Reading a nanobody interface through its substitutions

The target is a cupin domain-containing protein from Halobacteria, and the binder is a nanobody (VHH); residues in both are numbered sequentially along the chain shown.

Target sequence: MSDEPNEAREPRESHTSRIVRPADDWTGESDDGSRWKRLAQLAGGDRLGCTLEELLPGHDPLPYHYHTANEEAMYVLDGRGTLRTPAGEAEVRAGDYVSFPVGEDGAHTVENASQTPLRYLAVSTMIEPDVVVYPDEETLCVNVGAAPGRPRGEFTLRKSFSMRDGSDV
Starting binder sequence: QVQLQESGGGLVQPGGSLRLSCAASGFVDEIFFMRWYRQAPGEEREFVAFILVEDDYTNYADSVKGRFTISRDNGKNTLYLQMNSLKPEDTAVYFCVAYGFDEHSSWGQGTQVTVSS

Every structure and every outcome below was computed by a structure prediction model; no assay has measured any of this binding.

The first variant carried two substitutions, F32L in CDR1 and F101Y in CDR3. In the starting design, the binder's F32 lay against the target's Y134, while its F101 rested on C141 and R158. In terms of binding, F32L with F101Y was predicted to be an improvement over the starting design, and both were carried forward. L32 stayed on Y134. Y101 kept both of its neighbors and added a hydrogen bond to S160, which the hydroxyl that phenylalanine lacks probably made possible. The two changes arrived together, so neither can claim the gain.

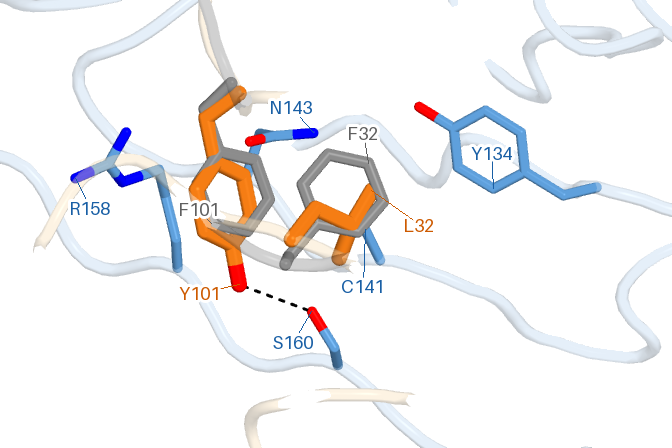
Close-up of F101Y and F32L, with the old side chains in gray, the new ones in orange and the target's Y134, C141, N143, R158 and S160 in blue. In every panel, a dashed line is a polar contact in that particular model; some don't hold up in repeat predictions, and the text doesn't count them.

The next variant had one substitution, E103I in CDR3. The binder's E103 formed a salt bridge with the target's R38 and a hydrogen bond to the backbone of G149. Due to E103I, the interaction was predicted to be strongly reinforced, and I103 joined the incumbent. The new side chain gave up both polar contacts and settled on P151. The likely reason is that an uncharged side chain suits the proline better than a charged one, even at the cost of a salt bridge.

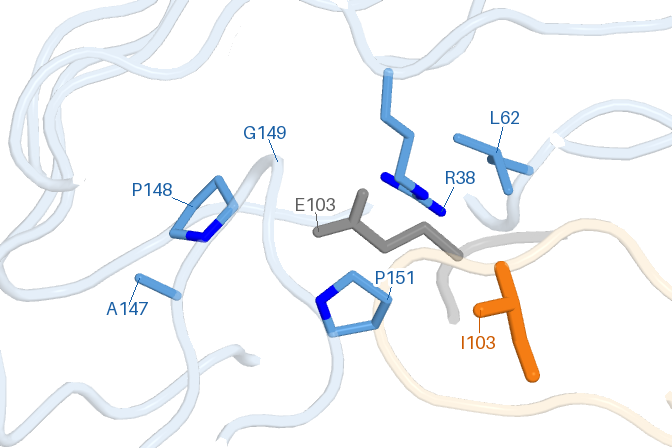
Close-up of E103I, with the target's R38, L62, A147, P148, G149 and P151.

Then came Y101L and S105H, both in CDR3. In the incumbent, Y101 touched a broad set of target residues: H67, V132, N143, A146, A147, P151 and R158. S105 hydrogen-bonded to D60. When Y101L and S105H were put into the binder together, predicted affinity for the target fell sharply, and the incumbent stayed. The model no longer placed the binder with any confidence, so there are no new contacts to read. The pair cannot be separated, and the old contacts alone do not explain so large a drop.

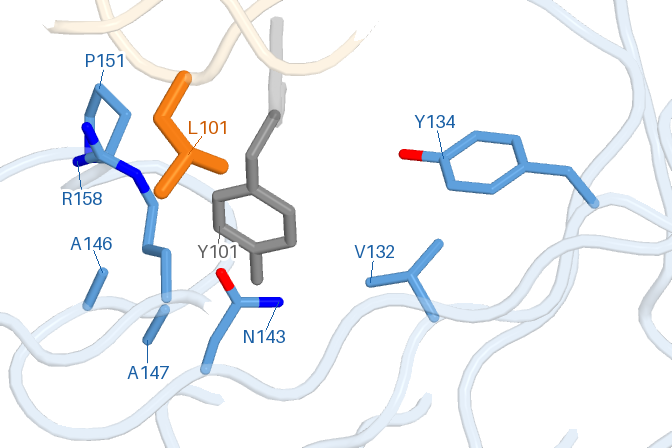
Close-up of Y101L, with the target's V132, Y134, N143, A146, A147, P151 and R158.

Another variant combined R35L in CDR1, F50P in CDR2 and Y101N in CDR3. The binder's R35 paired its charge with the target's E137, F50 lay against E137 and T139, and Y101 had the broad contacts just described. Against the incumbent, this trio likely lost on binding by a wide margin, and it was dropped. Again the predicted placement was unreliable. Leucine has no charge to offer E137, which may have contributed, but three substitutions at once leave the blame unassigned.

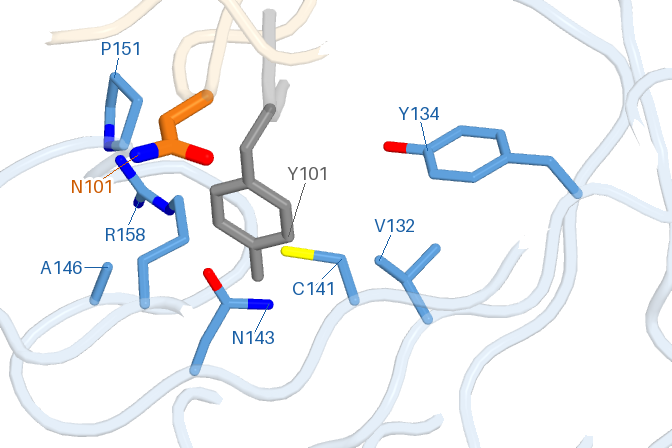
Close-up of Y101N, the variant laid onto the earlier design's pose, with the target's V132, Y134, C141, N143, A146, P151 and R158.

L52F in CDR2 and D102S in CDR3 were tried next. The binder's L52 sat against T139, F161 and S162. D102 held a salt bridge with R38, a hydrogen bond from its own backbone to R38 and another from its side chain to the backbone of G149, and it also touched P148. In terms of binding, L52F with D102S was predicted to be a large step backward from the incumbent, which remained in place. No dependable interface emerged. Serine carries no charge, so the salt bridge with R38 could not have survived, though L52F may matter as much.

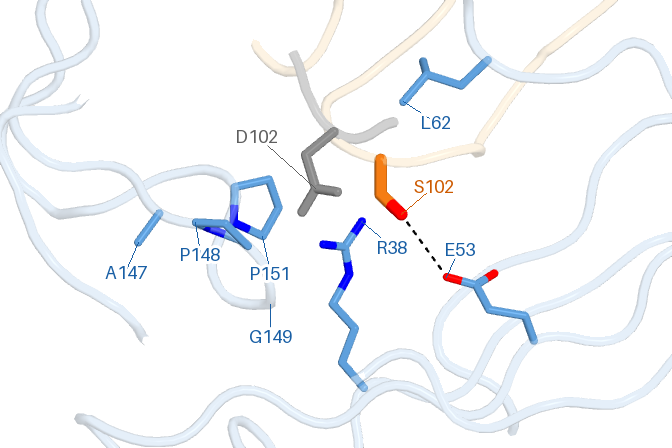
Close-up of D102S, with the target's R38, E53, L62, A147, P148, G149 and P151.

V97I, at the start of CDR3, was a single substitution. The binder's V97 had only a marginal contact with the target's D60. Due to V97I, the interaction was predicted to be severely undermined, and V97 was kept. The model could not settle on a binding arrangement. Isoleucine is only slightly larger than valine and just as greasy, and the contacts do not explain the result.

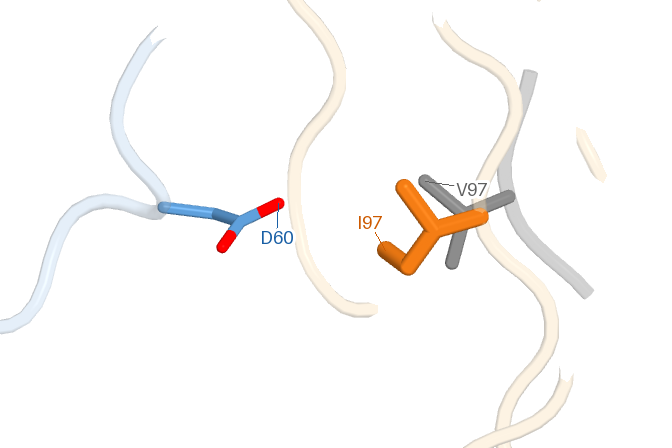
Close-up of V97I, with the target's D60.

The following variant joined F33W in CDR1, Y57N in CDR2 and S105K in CDR3. The binder's F33 touched P63, Y134 and E137. Y57 hydrogen-bonded to E138 and lay against S162 and R164, and S105 hydrogen-bonded to D60. When the three went into the binder, predicted affinity for the target fell steeply, and none was kept. This time the interface could still be read. W33 held its neighbors and added T139, and K105 stayed beside D60, but N57 reached only S162. The shorter asparagine probably cost the contacts with E138 and R164, though the variant does not isolate that effect.

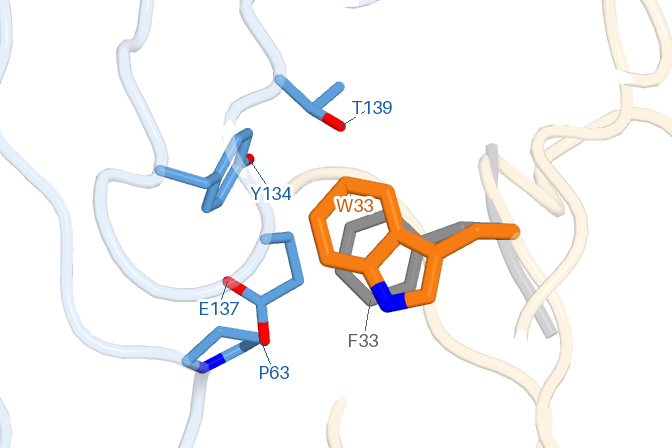
Close-up of F33W, with the target's P63, Y134, E137 and T139.

I103T returned to CDR3, where the binder's I103 rested on the target's P151. Against the incumbent, I103T likely tied on binding, and I103 was retained. T103 rested on P151 too. Threonine is more polar than isoleucine but still compact and uncharged, which may be all this spot asks for.

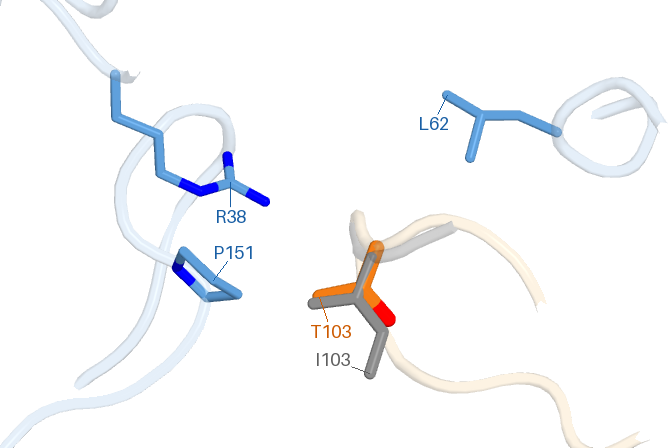
Close-up of I103T, with the target's R38, L62 and P151.

F50M and Y101R came as a pair. The binder's F50 touched E137 and T139, and Y101 still had its wide spread of contacts, R158 among them. In terms of binding, F50M with Y101R was predicted to be a large step backward from the incumbent, so both were discarded. The predicted pose was lost. An arginine at 101 would put a positive charge near the target's R158, a plausible source of repulsion, but F50M may share the fault.

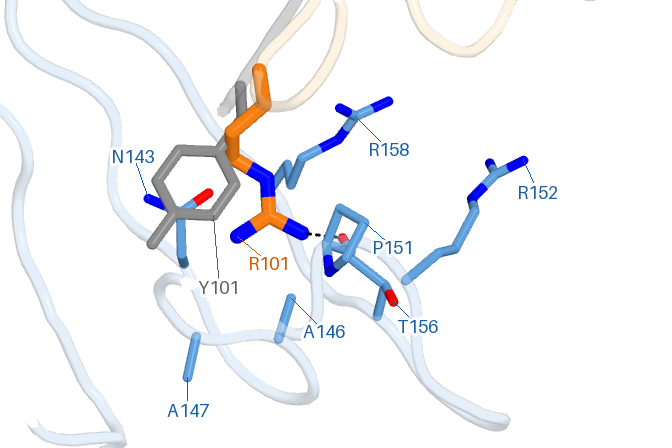
Close-up of Y101R, with the target's N143, A146, A147, P151, R152, T156 and R158.

Y101L appeared again, now with D102T. Y101 had its seven target neighbors, and D102 had its salt bridge and backbone hydrogen bond to R38, along with its contacts at P148 and G149. Due to Y101L and D102T, the interaction was predicted to be badly undermined, and the incumbent stood. L101 touched only V132 and N143, and T102 had little more than a glancing contact with R38. Threonine cannot form a salt bridge, which probably explains part of the loss at 102; how much each substitution cost is unknown.

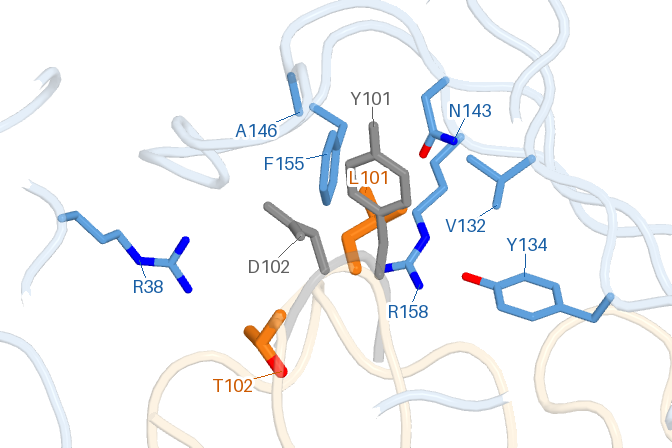
Close-up of Y101L and D102T, with the target's R38, V132, Y134, N143, A146, F155 and R158.

I103G tested the same CDR3 position once more, alone, with I103 resting on P151 beforehand. When I103G was put into the binder, predicted affinity for the target fell, plainly but not drastically, and I103 stayed. G103 had only faint contact with L62 and P63 and none with P151. Glycine has no side chain to lay against the proline, which is the likely reason.

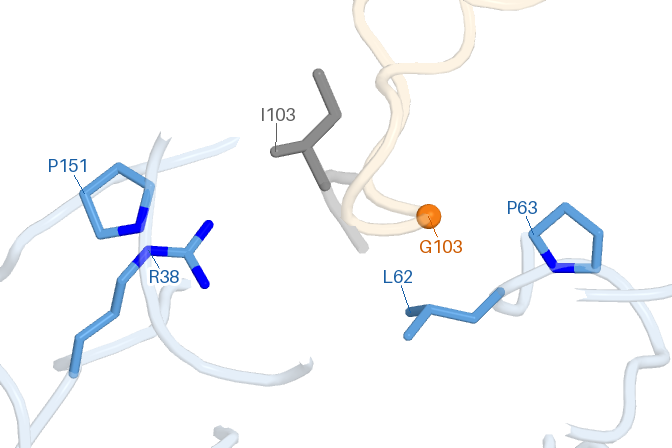
Close-up of I103G, with the target's R38, L62, P63 and P151.

D29N in CDR1 was paired with H104L in CDR3. The binder's D29 was only marginally in contact with R152. H104 touched W36, H59 and L62, and hydrogen-bonded to E53 and H59. Against the incumbent, D29N with H104L likely lost on binding by a wide margin, and neither was kept. The model gave no trustworthy placement. Leucine's side chain cannot hydrogen-bond to E53 or H59, a likely handicap, although D29N was not tested apart.

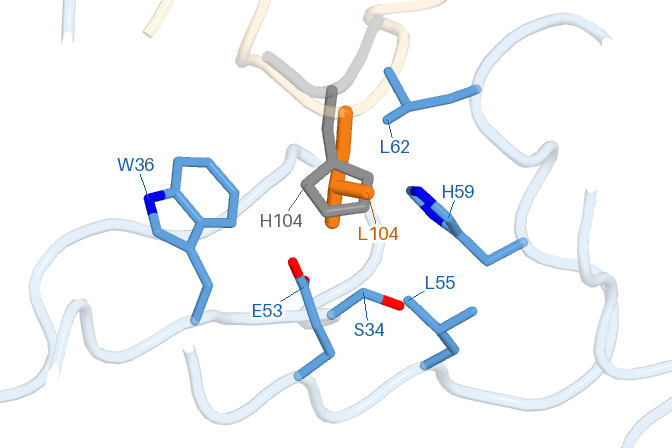
Close-up of H104L, with the target's S34, W36, E53, L55, H59 and L62.

The next pair was L32F in CDR1, which restored the starting residue, and F50Y in CDR2. The binder's L32 touched Y134, C141 and R158, and F50 touched E137 and T139. In terms of binding, L32F with F50Y was predicted to be a large step backward from the incumbent, and both were rejected. F32 kept Y134 and C141 but not R158. Y50 gained a hydrogen bond to the backbone of E137 and lost T139. Elsewhere, E54 and Y57 each lost a hydrogen bond. These modest shifts do not fully explain the size of the fall.

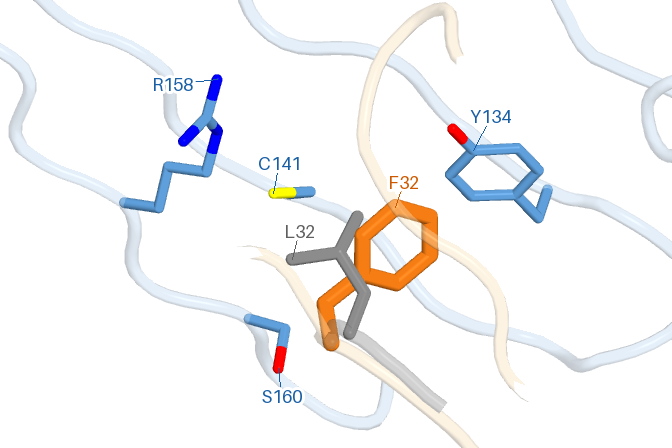
Close-up of L32F, with the target's Y134, C141, R158 and S160.

Another variant carried E30D in CDR1, Y57R in CDR2 and Y101V in CDR3. The binder's E30 formed a salt bridge with R152, Y57 hydrogen-bonded to E138 and touched S162 and R164, and Y101 had its seven neighbors. Due to the three together, the interaction was predicted to be reinforced, and all three were carried forward. D30 paired with both R152 and R158. R57 formed a salt bridge with E138 and hydrogen bonds to S162 and the backbone of E137, despite lying near the like-charged R164. V101 kept a smaller set: V132, C141 and R158. Opposite charges at 30 and 57 probably helped, but no single substitution can be credited.

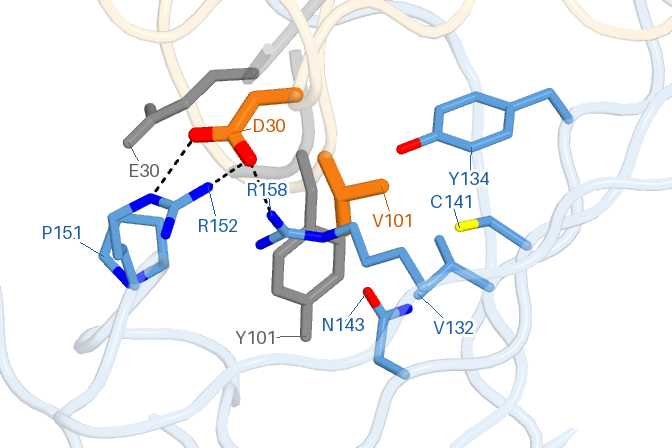
Close-up of Y101V and E30D, with the target's V132, Y134, C141, N143, P151, R152 and R158.

F27Y in CDR1 was then combined with Y99G and S105Y in CDR3. The binder's F27 lay against R152, Y99 touched D60 and P63 and hydrogen-bonded to D60, and S105 hydrogen-bonded to D60. When these went into the binder, predicted affinity for the target fell sharply, and the incumbent was unchanged. Y27 and G99 made no lasting contact. Y105 touched P63 and hydrogen-bonded to E137 and, through its backbone, to P61. Glycine could not replace the tyrosine side chain at 99, a probable part of the loss, though the three were never separated.

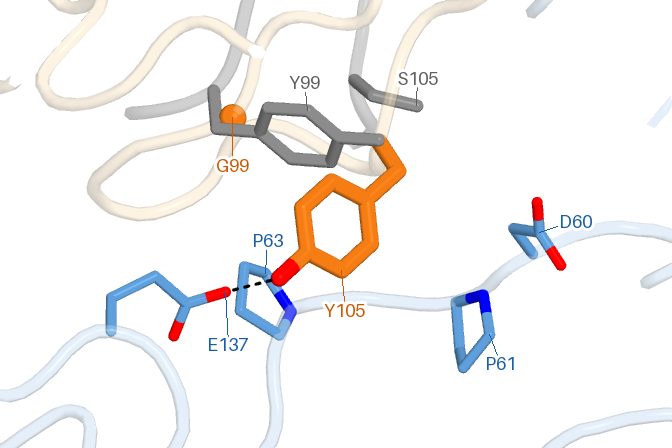
Close-up of S105Y and Y99G, with the target's D60, P61, P63 and E137.

The best design overall was therefore the variant with E30D, Y57R and Y101V, built on F32L and E103I. It was predicted to be far better than the starting design.

Final binder sequence: QVQLQESGGGLVQPGGSLRLSCAASGFVDDILFMRWYRQAPGEEREFVAFILVEDDRTNYADSVKGRFTISRDNGKNTLYLQMNSLKPEDTAVYFCVAYGVDIHSSWGQGTQVTVSS

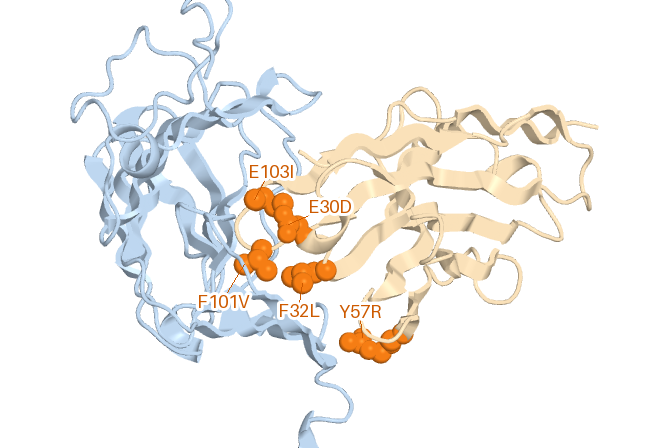
The whole final complex, with the target in pale blue, the binder in pale orange and the side chains that differ from the start as orange spheres.

What do the predictions favor against this target? The clearest lesson is at 103, where every substitution was made alone: a compact, uncharged side chain that can rest on P151. Isoleucine and threonine were level, glycine was worse, and glutamate was much worse despite its salt bridge. V97 is also best left alone, for reasons the contacts do not reveal.

The other lessons are more tentative, because the substitutions came in groups. The target's acidic E137 and E138 appear to suit positive charge at R35 and R57, while its basic R152 and R158 suit the acidic D30. At 101, valine sits in the best design, while leucine, asparagine and arginine appeared only in variants that lost, so being greasy is not enough by itself. Leucine at 32, phenylalanine at 50 and leucine at 52 are the safer choices for the strand surface around Y134, E137 and T139. Y99 and S105 both serve D60, and H104 serves E53 and H59, so polar groups there are worth keeping. D102 is also worth keeping, since both variants that replaced it fell far behind, though never by that change alone.